Nanobody design against an ATP synthase delta subunit

The target was subunit delta of the F0F1 ATP synthase from Candidatus Borkfalkia, possibly just one domain of it.

Target sequence: MNTHGEETARVILARKPDADIVEKITAFTHSRGCTKVKYVIDPKIIGGIIIYIGDVIYDGSVRSRLENIKHSL

Starting nanobody (VHH) sequence: QVQLQESGGGLVQPGGSLRLSCAASGSGFTIEDSGWYRQVPGKERELVATIKADGVTNFADSARGRFTISRGNAKNTVYLQMNNLKPEDTAVYYCWSFYDSGEYEVTWGQGTQVTVSS

Backbone model:
Amino acid sequence: MNTHGEETARVILARKPDADIVEKITAFTHSRGCTKVKYVIDPKIIGGIIIYIGDVIYDGSVRSRLENIKHSL
Amino acid sequence: QVQLQESGGGLVQPGGSLRLSCAASGSGFTIEDSGWYRQVPGKERELVATIKADGVTNFADSARGRFTISRGNAKNTVYLQMNNLKPEDTAVYYCWSFYDSGEYEVTWGQGTQVTVSS
Repeated sequence: MNTHGEETARVILARKPDADIVEKITAFTHSRGCTKVKYVIDPKIIGGIIIYIGDVIYDGSVRSRLENIKHSL
Repeated sequence: QVQLQESGGGLVQPGGSLRLSCAASGSGFTIEDSGWYRQVPGKERELVATIKADGVTNFADSARGRFTISRGNAKNTVYLQMNNLKPEDTAVYYCWSFYDSGEYEVTWGQGTQVTVSS
């Protein structure tokens, strides 16, 4: 297990994620060297999903860049 | 905090079978969803299978029909039964769990190597 504090991803979304979203975020965050994911449920968020890994922010527009959230279009 | 340990990997001939286990240890948690993904060196991680808290399962196309995923009731263990294994199934297999400990979290194990080769 990596002991760096910045290896915990924080994921902010409006509602509890379903399993297919959790699965994709898990694979993504693991690929970025994270050791754990913490979810913050904030019903006031408008922009979909926000992911913080250290100082890097992946906001709602990041969904299309991640492409792994969408199996195919 | 939850600790996950994969086991059951190894070397198997094509057409063979393996059963992977993922055991969760710790206290104060309720595991809701679990699953498996795999990593082939040089390739992106591939989603394999999921099992939801209500027992509903889903599989990647590459695994559908050959693999099954199950959970031990009242146990913090998830199984991946892999049948009719092919060389393309060679990978490190990771389990993950989504759990409620007062907040929602995910962790994963260290991985277990599966090698399909004659």

The site on the target comprised a helical face (A19, D20, V22, E23, T26, H30, S31), a strand (K36 to Y39, and I41) and the loop residues K16, P17, C34 and T35. Numbering is sequential along each chain and follows no antibody scheme. Nothing was measured: the structures were computed, and the effect of each substitution was inferred from the predicted interface.

The starting nanobody served as the initial working design. Its CDR3 ran alongside the target strand, with backbone hydrogen bonds from binder Y104 to target Y39 and from binder V106 to target V37. CDR1, CDR2 and several framework residues met the helix and loops.

With F98V/Y104W adopted, the binder was predicted to bind far more loosely. Both positions are in CDR3, where F98 had rested against target K16, P17, V22 and Y39, and Y104 against K16, Y39 and I41. The mutant could not be placed reliably on the target. Shrinking one aromatic while enlarging the other may have spoiled their fit, though the two effects could not be separated.

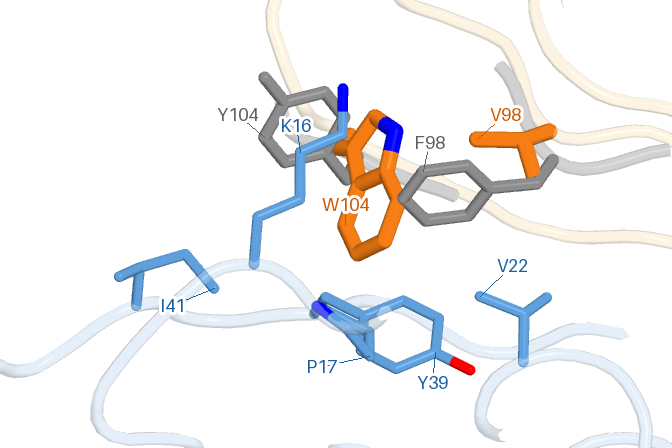
F98V/Y104W near target K16, P17, V22, Y39 and I41, with old side chains in gray, new ones in orange and target residues in blue. Here and below, any dashes link polar atoms that lie close in one sampled model; only those that persist from model to model count as bonds in the text.

Per the model, binding after W96R moved sharply downward. This CDR3 tryptophan had covered V22, E23 and T26 on the target helix, and the arginine mutant had no dependable binding mode. A flexible, charged side chain apparently could not stand in for the broad ring in this design, even with the acidic E23 nearby.

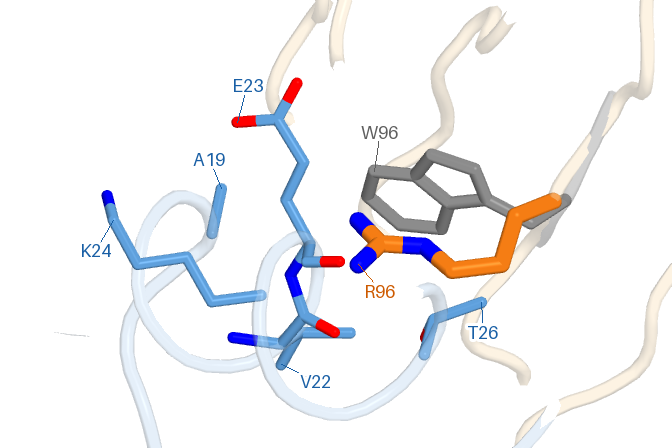
W96R laid onto the earlier design's pose, beside target V22, E23 and T26.

Assuming the binder acquired Y104I/V106I/T107D, the complex was expected to be much less stable. These CDR3 substitutions altered both residues that paired with the target strand and put a charge at 107, which had only grazed target T35. No convincing complex emerged. Loss of the tyrosine ring or crowding at 106, next to target T26 and V37, could each have contributed.

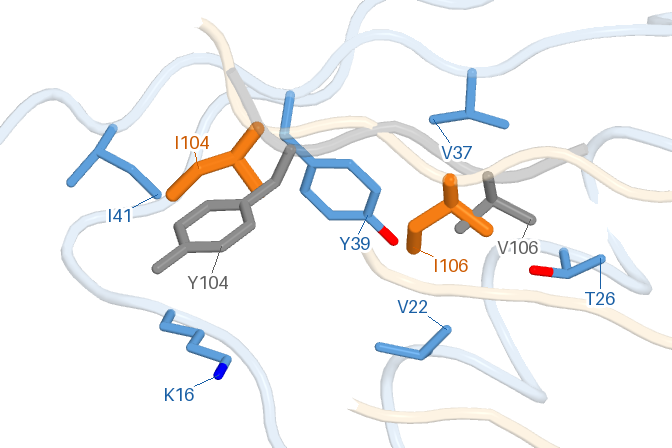
Y104I and V106I among target K16, V22, T26, V37, Y39 and I41.

One would expect the E32Q/Y104R mutant to bind far more weakly than the working design. E32 in CDR1 had formed a salt bridge with target K16, and binder Y104 had lain against the same lysine. The mutant's position was uncertain, but removing an acid and adding a base beside K16 plausibly turned attraction into repulsion.

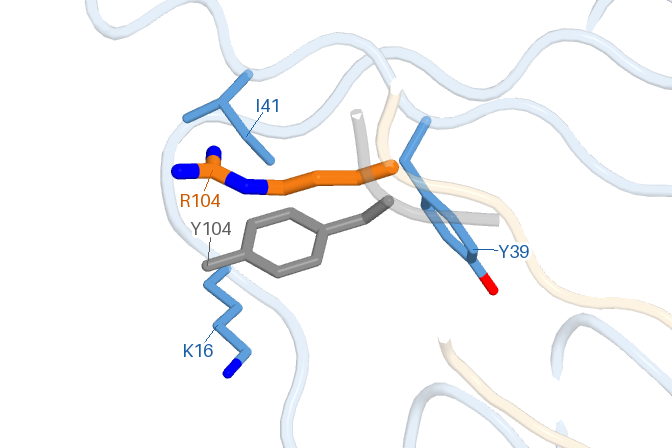
Y104R with target K16, Y39 and I41.

The D33G mutant's predicted grip on the target was looser than before. The CDR1 aspartate had touched target A19, whereas glycine made no lasting contact. This suggested that a side chain was useful at that spot on the helix.

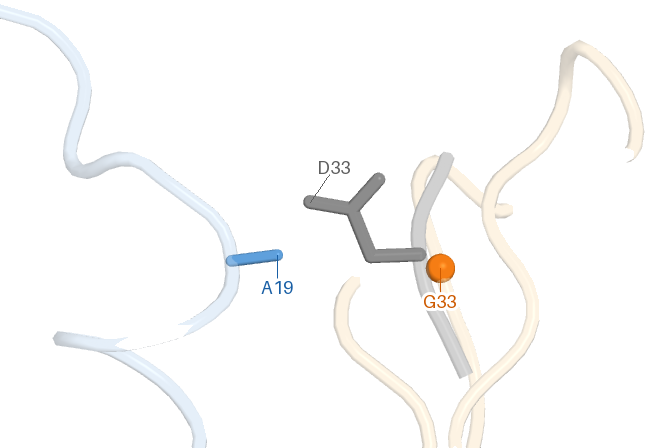
D33G opposite target A19.

Adding W96F was predicted to make binding much weaker. Phenylalanine kept an aromatic ring at the position facing target V22, E23 and T26, yet the model found no reliable placement. At this stage the interface seemed to depend on the particular size or shape of tryptophan.

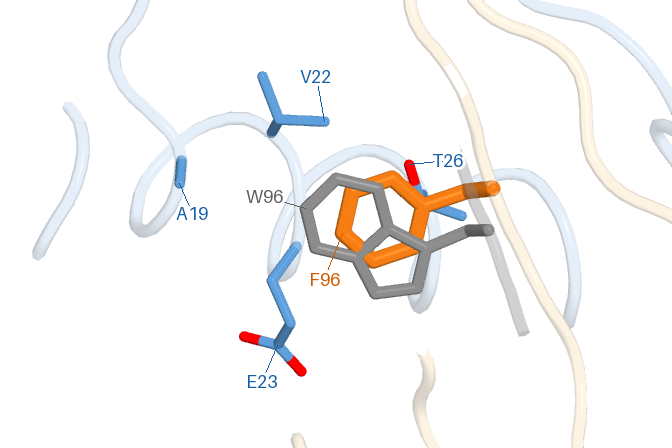
W96F with target A19, V22, E23 and T26.

Once it carried W96R/Y104F/T107S, the binder was modelled as binding far more loosely, with no settled position on the target. W96R had done as much alone. Little could therefore be learned about removing the hydroxyl from binder Y104 or trimming the peripheral T107.

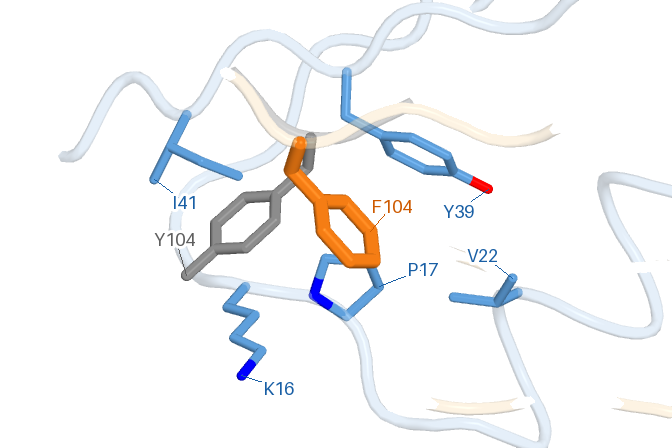
Y104F laid onto the earlier design's pose, near target K16, Y39 and I41.

Computed binding after N58K moved upward. The CDR2 asparagine had made no persistent contact, while lysine formed salt bridges with both D20 and E23 of the target. These acids lie one helical turn apart, so a single long, positive side chain could serve both. The mutant became the working design.

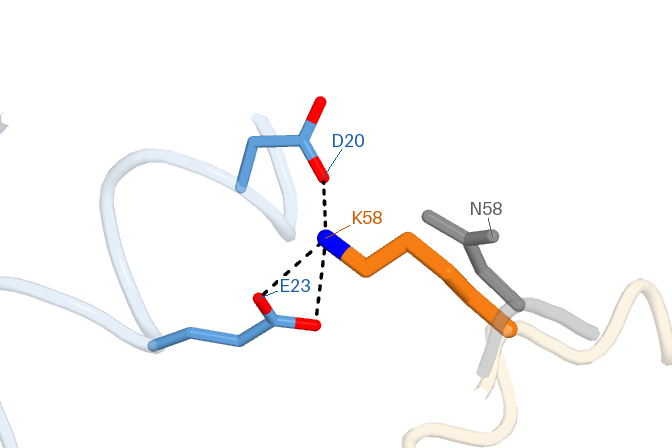
N58K with target D20 and E23.

With K58R in the binder, the complex was predicted to be about as stable as before. Arginine kept the salt bridge to target E23 but not the one to D20, which suggested that positive charge mattered more than the exact pairing. The working design kept its lysine.

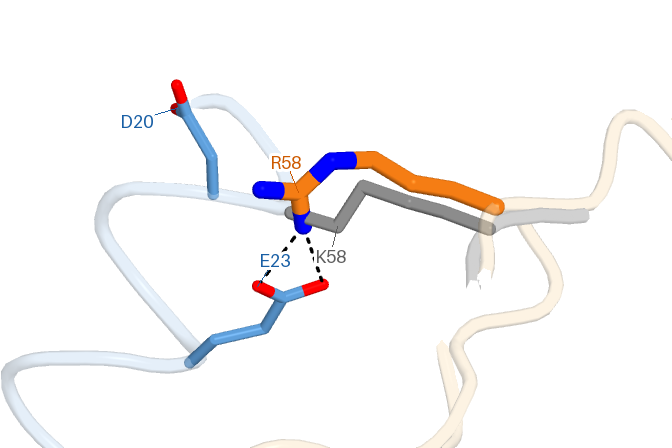
K58R with target D20 and E23.

The D33L/V106T mutant was expected to bind more tightly than the working design. Leucine at 33 still met target A19, offering a nonpolar surface that suits alanine better than a carboxylate does. Threonine at 106 preserved the backbone pairing with target V37 and added another hydrogen bond to that residue's backbone. Elsewhere, binder W96 gained a hydrogen bond to target T26, while the binder's framework Y37 lost touch with T26 and H30. Neither substitution was tested alone, and both were carried forward.

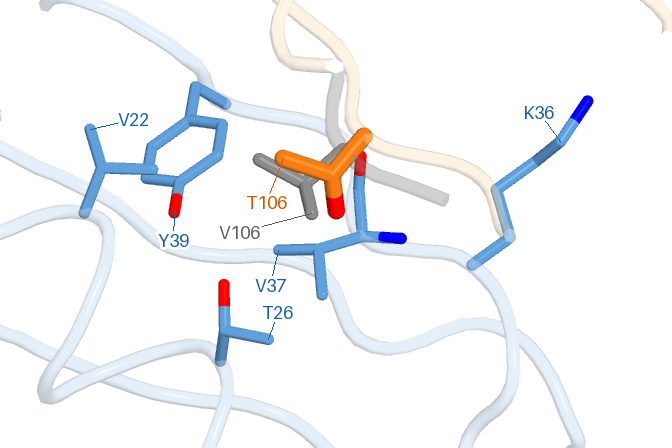
V106T among target V22, T26, K36, V37 and Y39.

The modelled grip of the T107P mutant was looser than before. Threonine had only brushed target T35 and K36, and proline sat more closely against K36. Binder L33, T50 and Y94 also gained contacts with the helix, but the hydrogen bond from W96 to target T26 and the extra one from T106 to target V37 disappeared. Proline's constrained backbone may have distorted this stretch of CDR3.

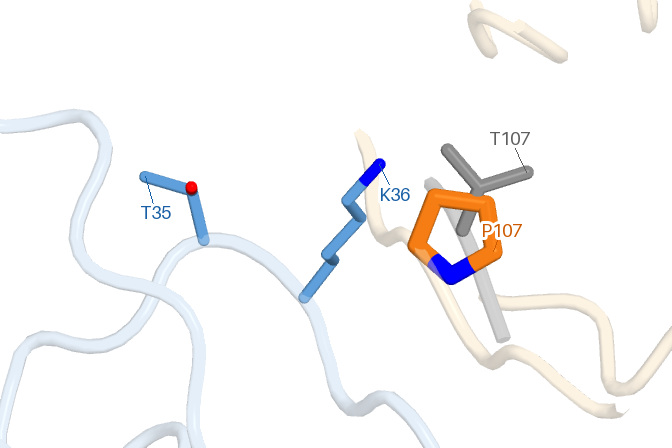
T107P beside target T35 and K36.

Introducing L33F/E105L/T106D made predicted binding much weaker. Phenylalanine at 33 spread across target D18, A19 and V22, and aspartate at 106 kept the hydrogen bonds to V37. Leucine at 105 still lay against target K38 but could not form the glutamate's salt bridge with K36. Binder W96 also lost target T26, and framework W108 lost H30. The missing charge pair and an acid in the largely nonpolar surroundings of 106 were both plausible causes.

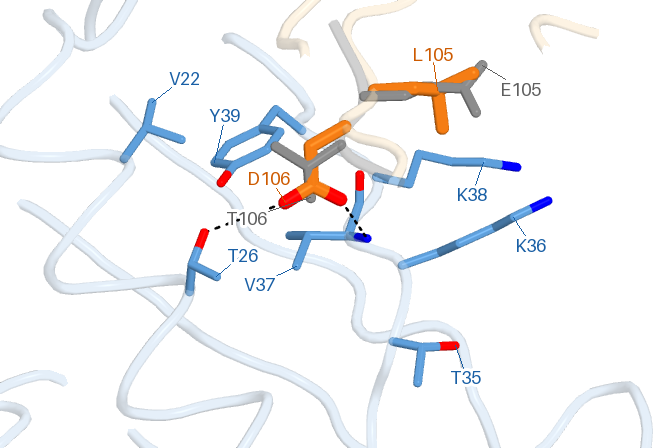
E105L and T106D near target T26, K36, V37, K38 and Y39.

With S101N adopted, the binder was predicted to bind much as before. Neither serine nor asparagine at this CDR3 position engaged the target consistently, and the substitution was not kept.

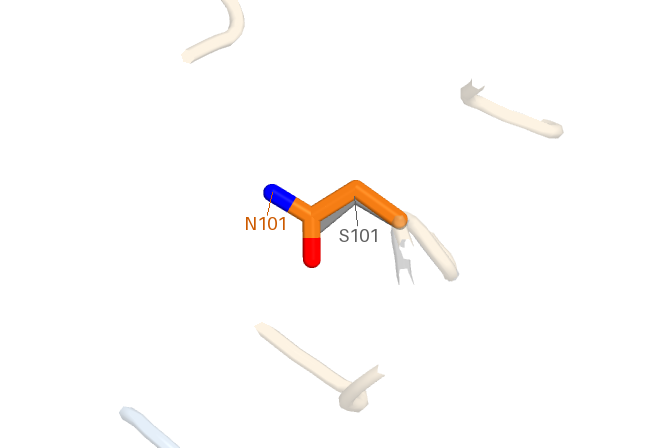
S101N, with no target residue near enough to draw.

Per the model, binding after G28N moved neither up nor down to any real degree. This CDR1 position stayed clear of the target with either residue. The salt bridge from binder E105 to target K36 dropped out at no evident cost, so that pair was probably not decisive by itself. The working design was unchanged.

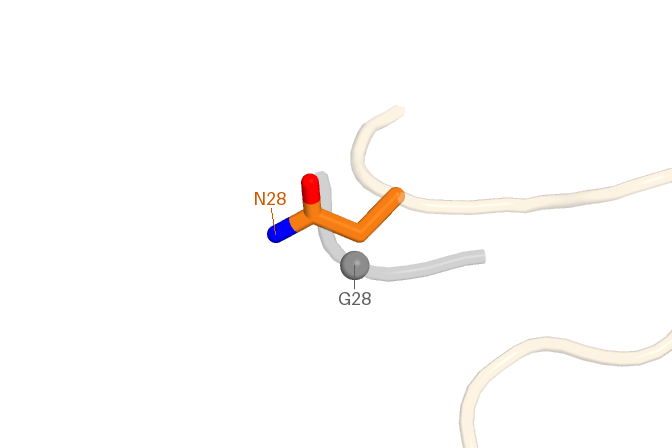
G28N, with no target residue in drawing range.

If the binder acquired L33F/Y99P/Y104S, the complex was expected to be far less stable. F33 again reached target D18, A19 and V22, while proline at 99 in CDR3 gave up a faint contact with K36. Serine at 104 merely skimmed the strand, losing the tyrosine's contacts with target K16 and I41 and its backbone bond to Y39. The salt bridge from binder K58 to target E23 and the hydrogen bonds involving W96 and the T106 side chain went too, despite some new framework contacts. Loss of the ring at 104 was a likely contributor, though it was not isolated.

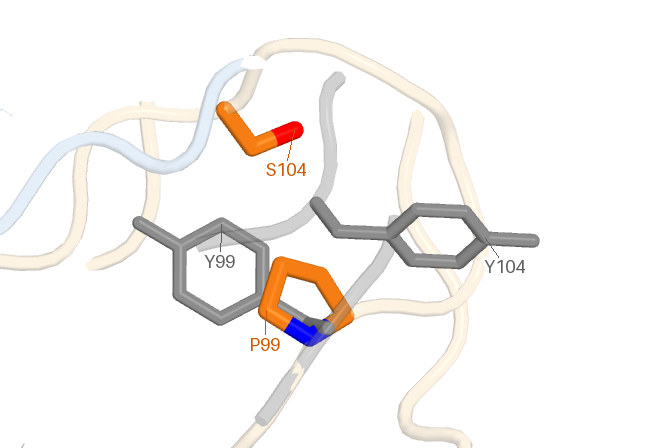
Y99P and Y104S, with the old binder laid onto the new pose and no target residue near enough to draw.

One would expect the G28N/W96S/D100Y mutant to bind more tightly than the working design. Positions 28 and 100 (in CDR3) had no stable contact before or after. Serine at 96 scarcely reached target T26, giving up the tryptophan's hydrogen bond there and its contact with V22. Meanwhile binder L33 gained target V22, K52 in CDR2 gained A19, and T106 settled against T26, although it lost its extra bond to the V37 backbone.

Tryptophan at 96 was thus dispensable in this setting, unlike what the arginine and phenylalanine mutants had suggested. Perhaps the substitutions adopted since then held the binder in place while a small residue let its neighbors close in. G28N alone had been neutral, but the contributions of W96S and D100Y could not be separated. All three entered the working design.

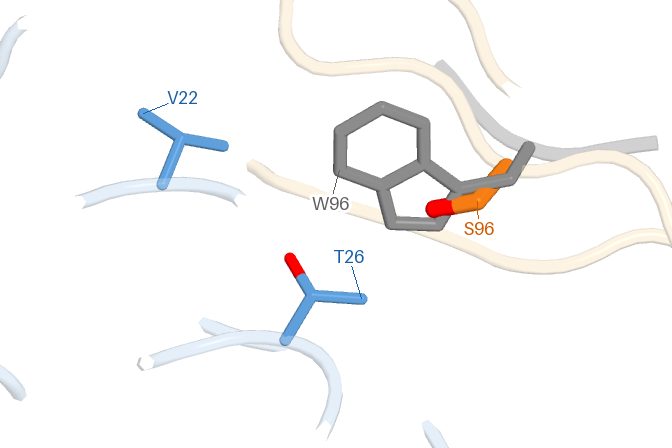
W96S facing target V22 and T26.

The F98Y/T106I mutant's computed grip was far looser than before. Tyrosine at 98 stayed against target V22 and Y39 but lost P17. Isoleucine at 106 kept the backbone pairing and the contacts with target T26, V37 and Y39, but lacked the hydroxyl for threonine's hydrogen bond to Y39. These modest contact changes did not fully explain so large a drop, though a snug site might tolerate little added bulk.

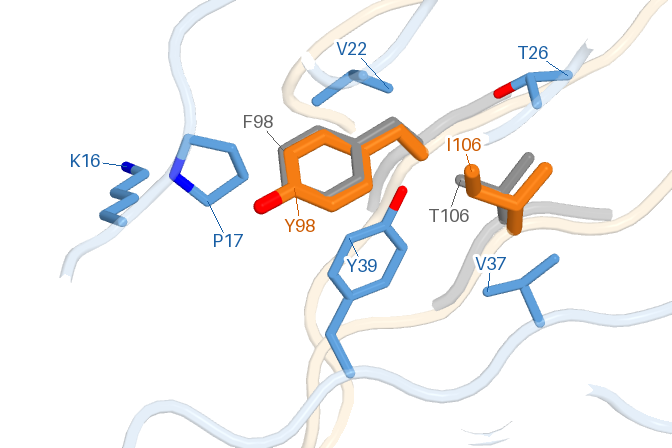
F98Y and T106I among target P17, V22, T26, V37 and Y39.

Adding S96E/F98L/T106R was predicted to make binding much weaker, and the mutant could not be positioned with confidence. It removed the ring that had met target P17, V22 and Y39 and put two charged side chains near T26. The largely uncharged surface between helix and strand probably suited these changes poorly.

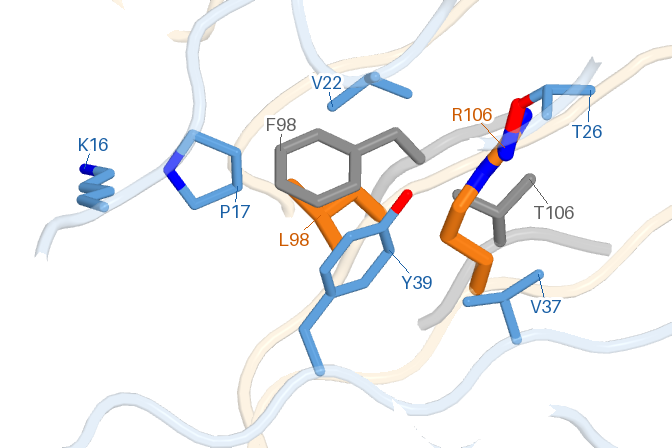
F98L and T106R near target P17, V22, T26, V37 and Y39.

Once K52R/K58R/S96N was in place, the binder was predicted to bind about as before. R52 touched target A19 as lysine had, R58 again paired with E23 but not D20, and N96 remained only just within reach of T26. Binder T106 lost its side-chain contacts with target T26 and V37 and its hydrogen bond to Y39, so that bond alone was unlikely to explain the F98Y/T106I result. These substitutions were not kept.

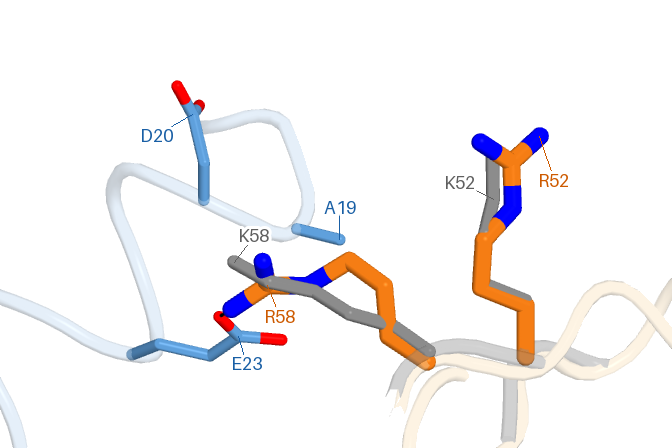
K52R and K58R with target A19, D20 and E23.

The best design overall was the starting nanobody with G28N/D33L/N58K/W96S/D100Y/V106T. Its predicted binding was far better than at the start, and its interface was modelled with confidence.

Final sequence: QVQLQESGGGLVQPGGSLRLSCAASGSNFTIELSGWYRQVPGKERELVATIKADGVTKFADSARGRFTISRGNAKNTVYLQMNNLKPEDTAVYYCSSFYYSGEYETTWGQGTQVTVSS

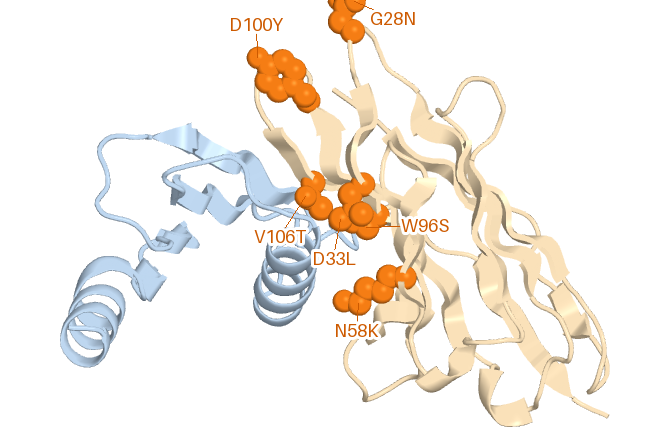
The whole final complex, with the target in pale blue, the binder in pale orange and side chains that differ from the start as orange spheres.

Against this target, the predictions favored a CDR3 paired with the strand, through backbone bonds from binder 104 to target Y39 and from binder 106 to target V37. The best design kept F98 and Y104 over the patch formed by target K16, P17, V22 and Y39, with a compact threonine at 106. Every mutant that replaced F98 or Y104, or put isoleucine, aspartate or arginine at 106, fared much worse, although always alongside other substitutions.

On the helix, the predictions most clearly favored a positive residue at binder 58, facing target D20 and E23. Leucine at 33, against target A19 and V22, was favored as part of a pair. Position 96 appeared to depend on context, preferring tryptophan to arginine or phenylalanine at first and accepting serine or asparagine later. Around this core, binder E32, E103 and E105 complemented target K16, K38 and K36 respectively, and framework R45 and W108 covered target H30. The predictions argued against glycine at 33 and proline at 107 and, less directly, against new charges in the nonpolar center of the site.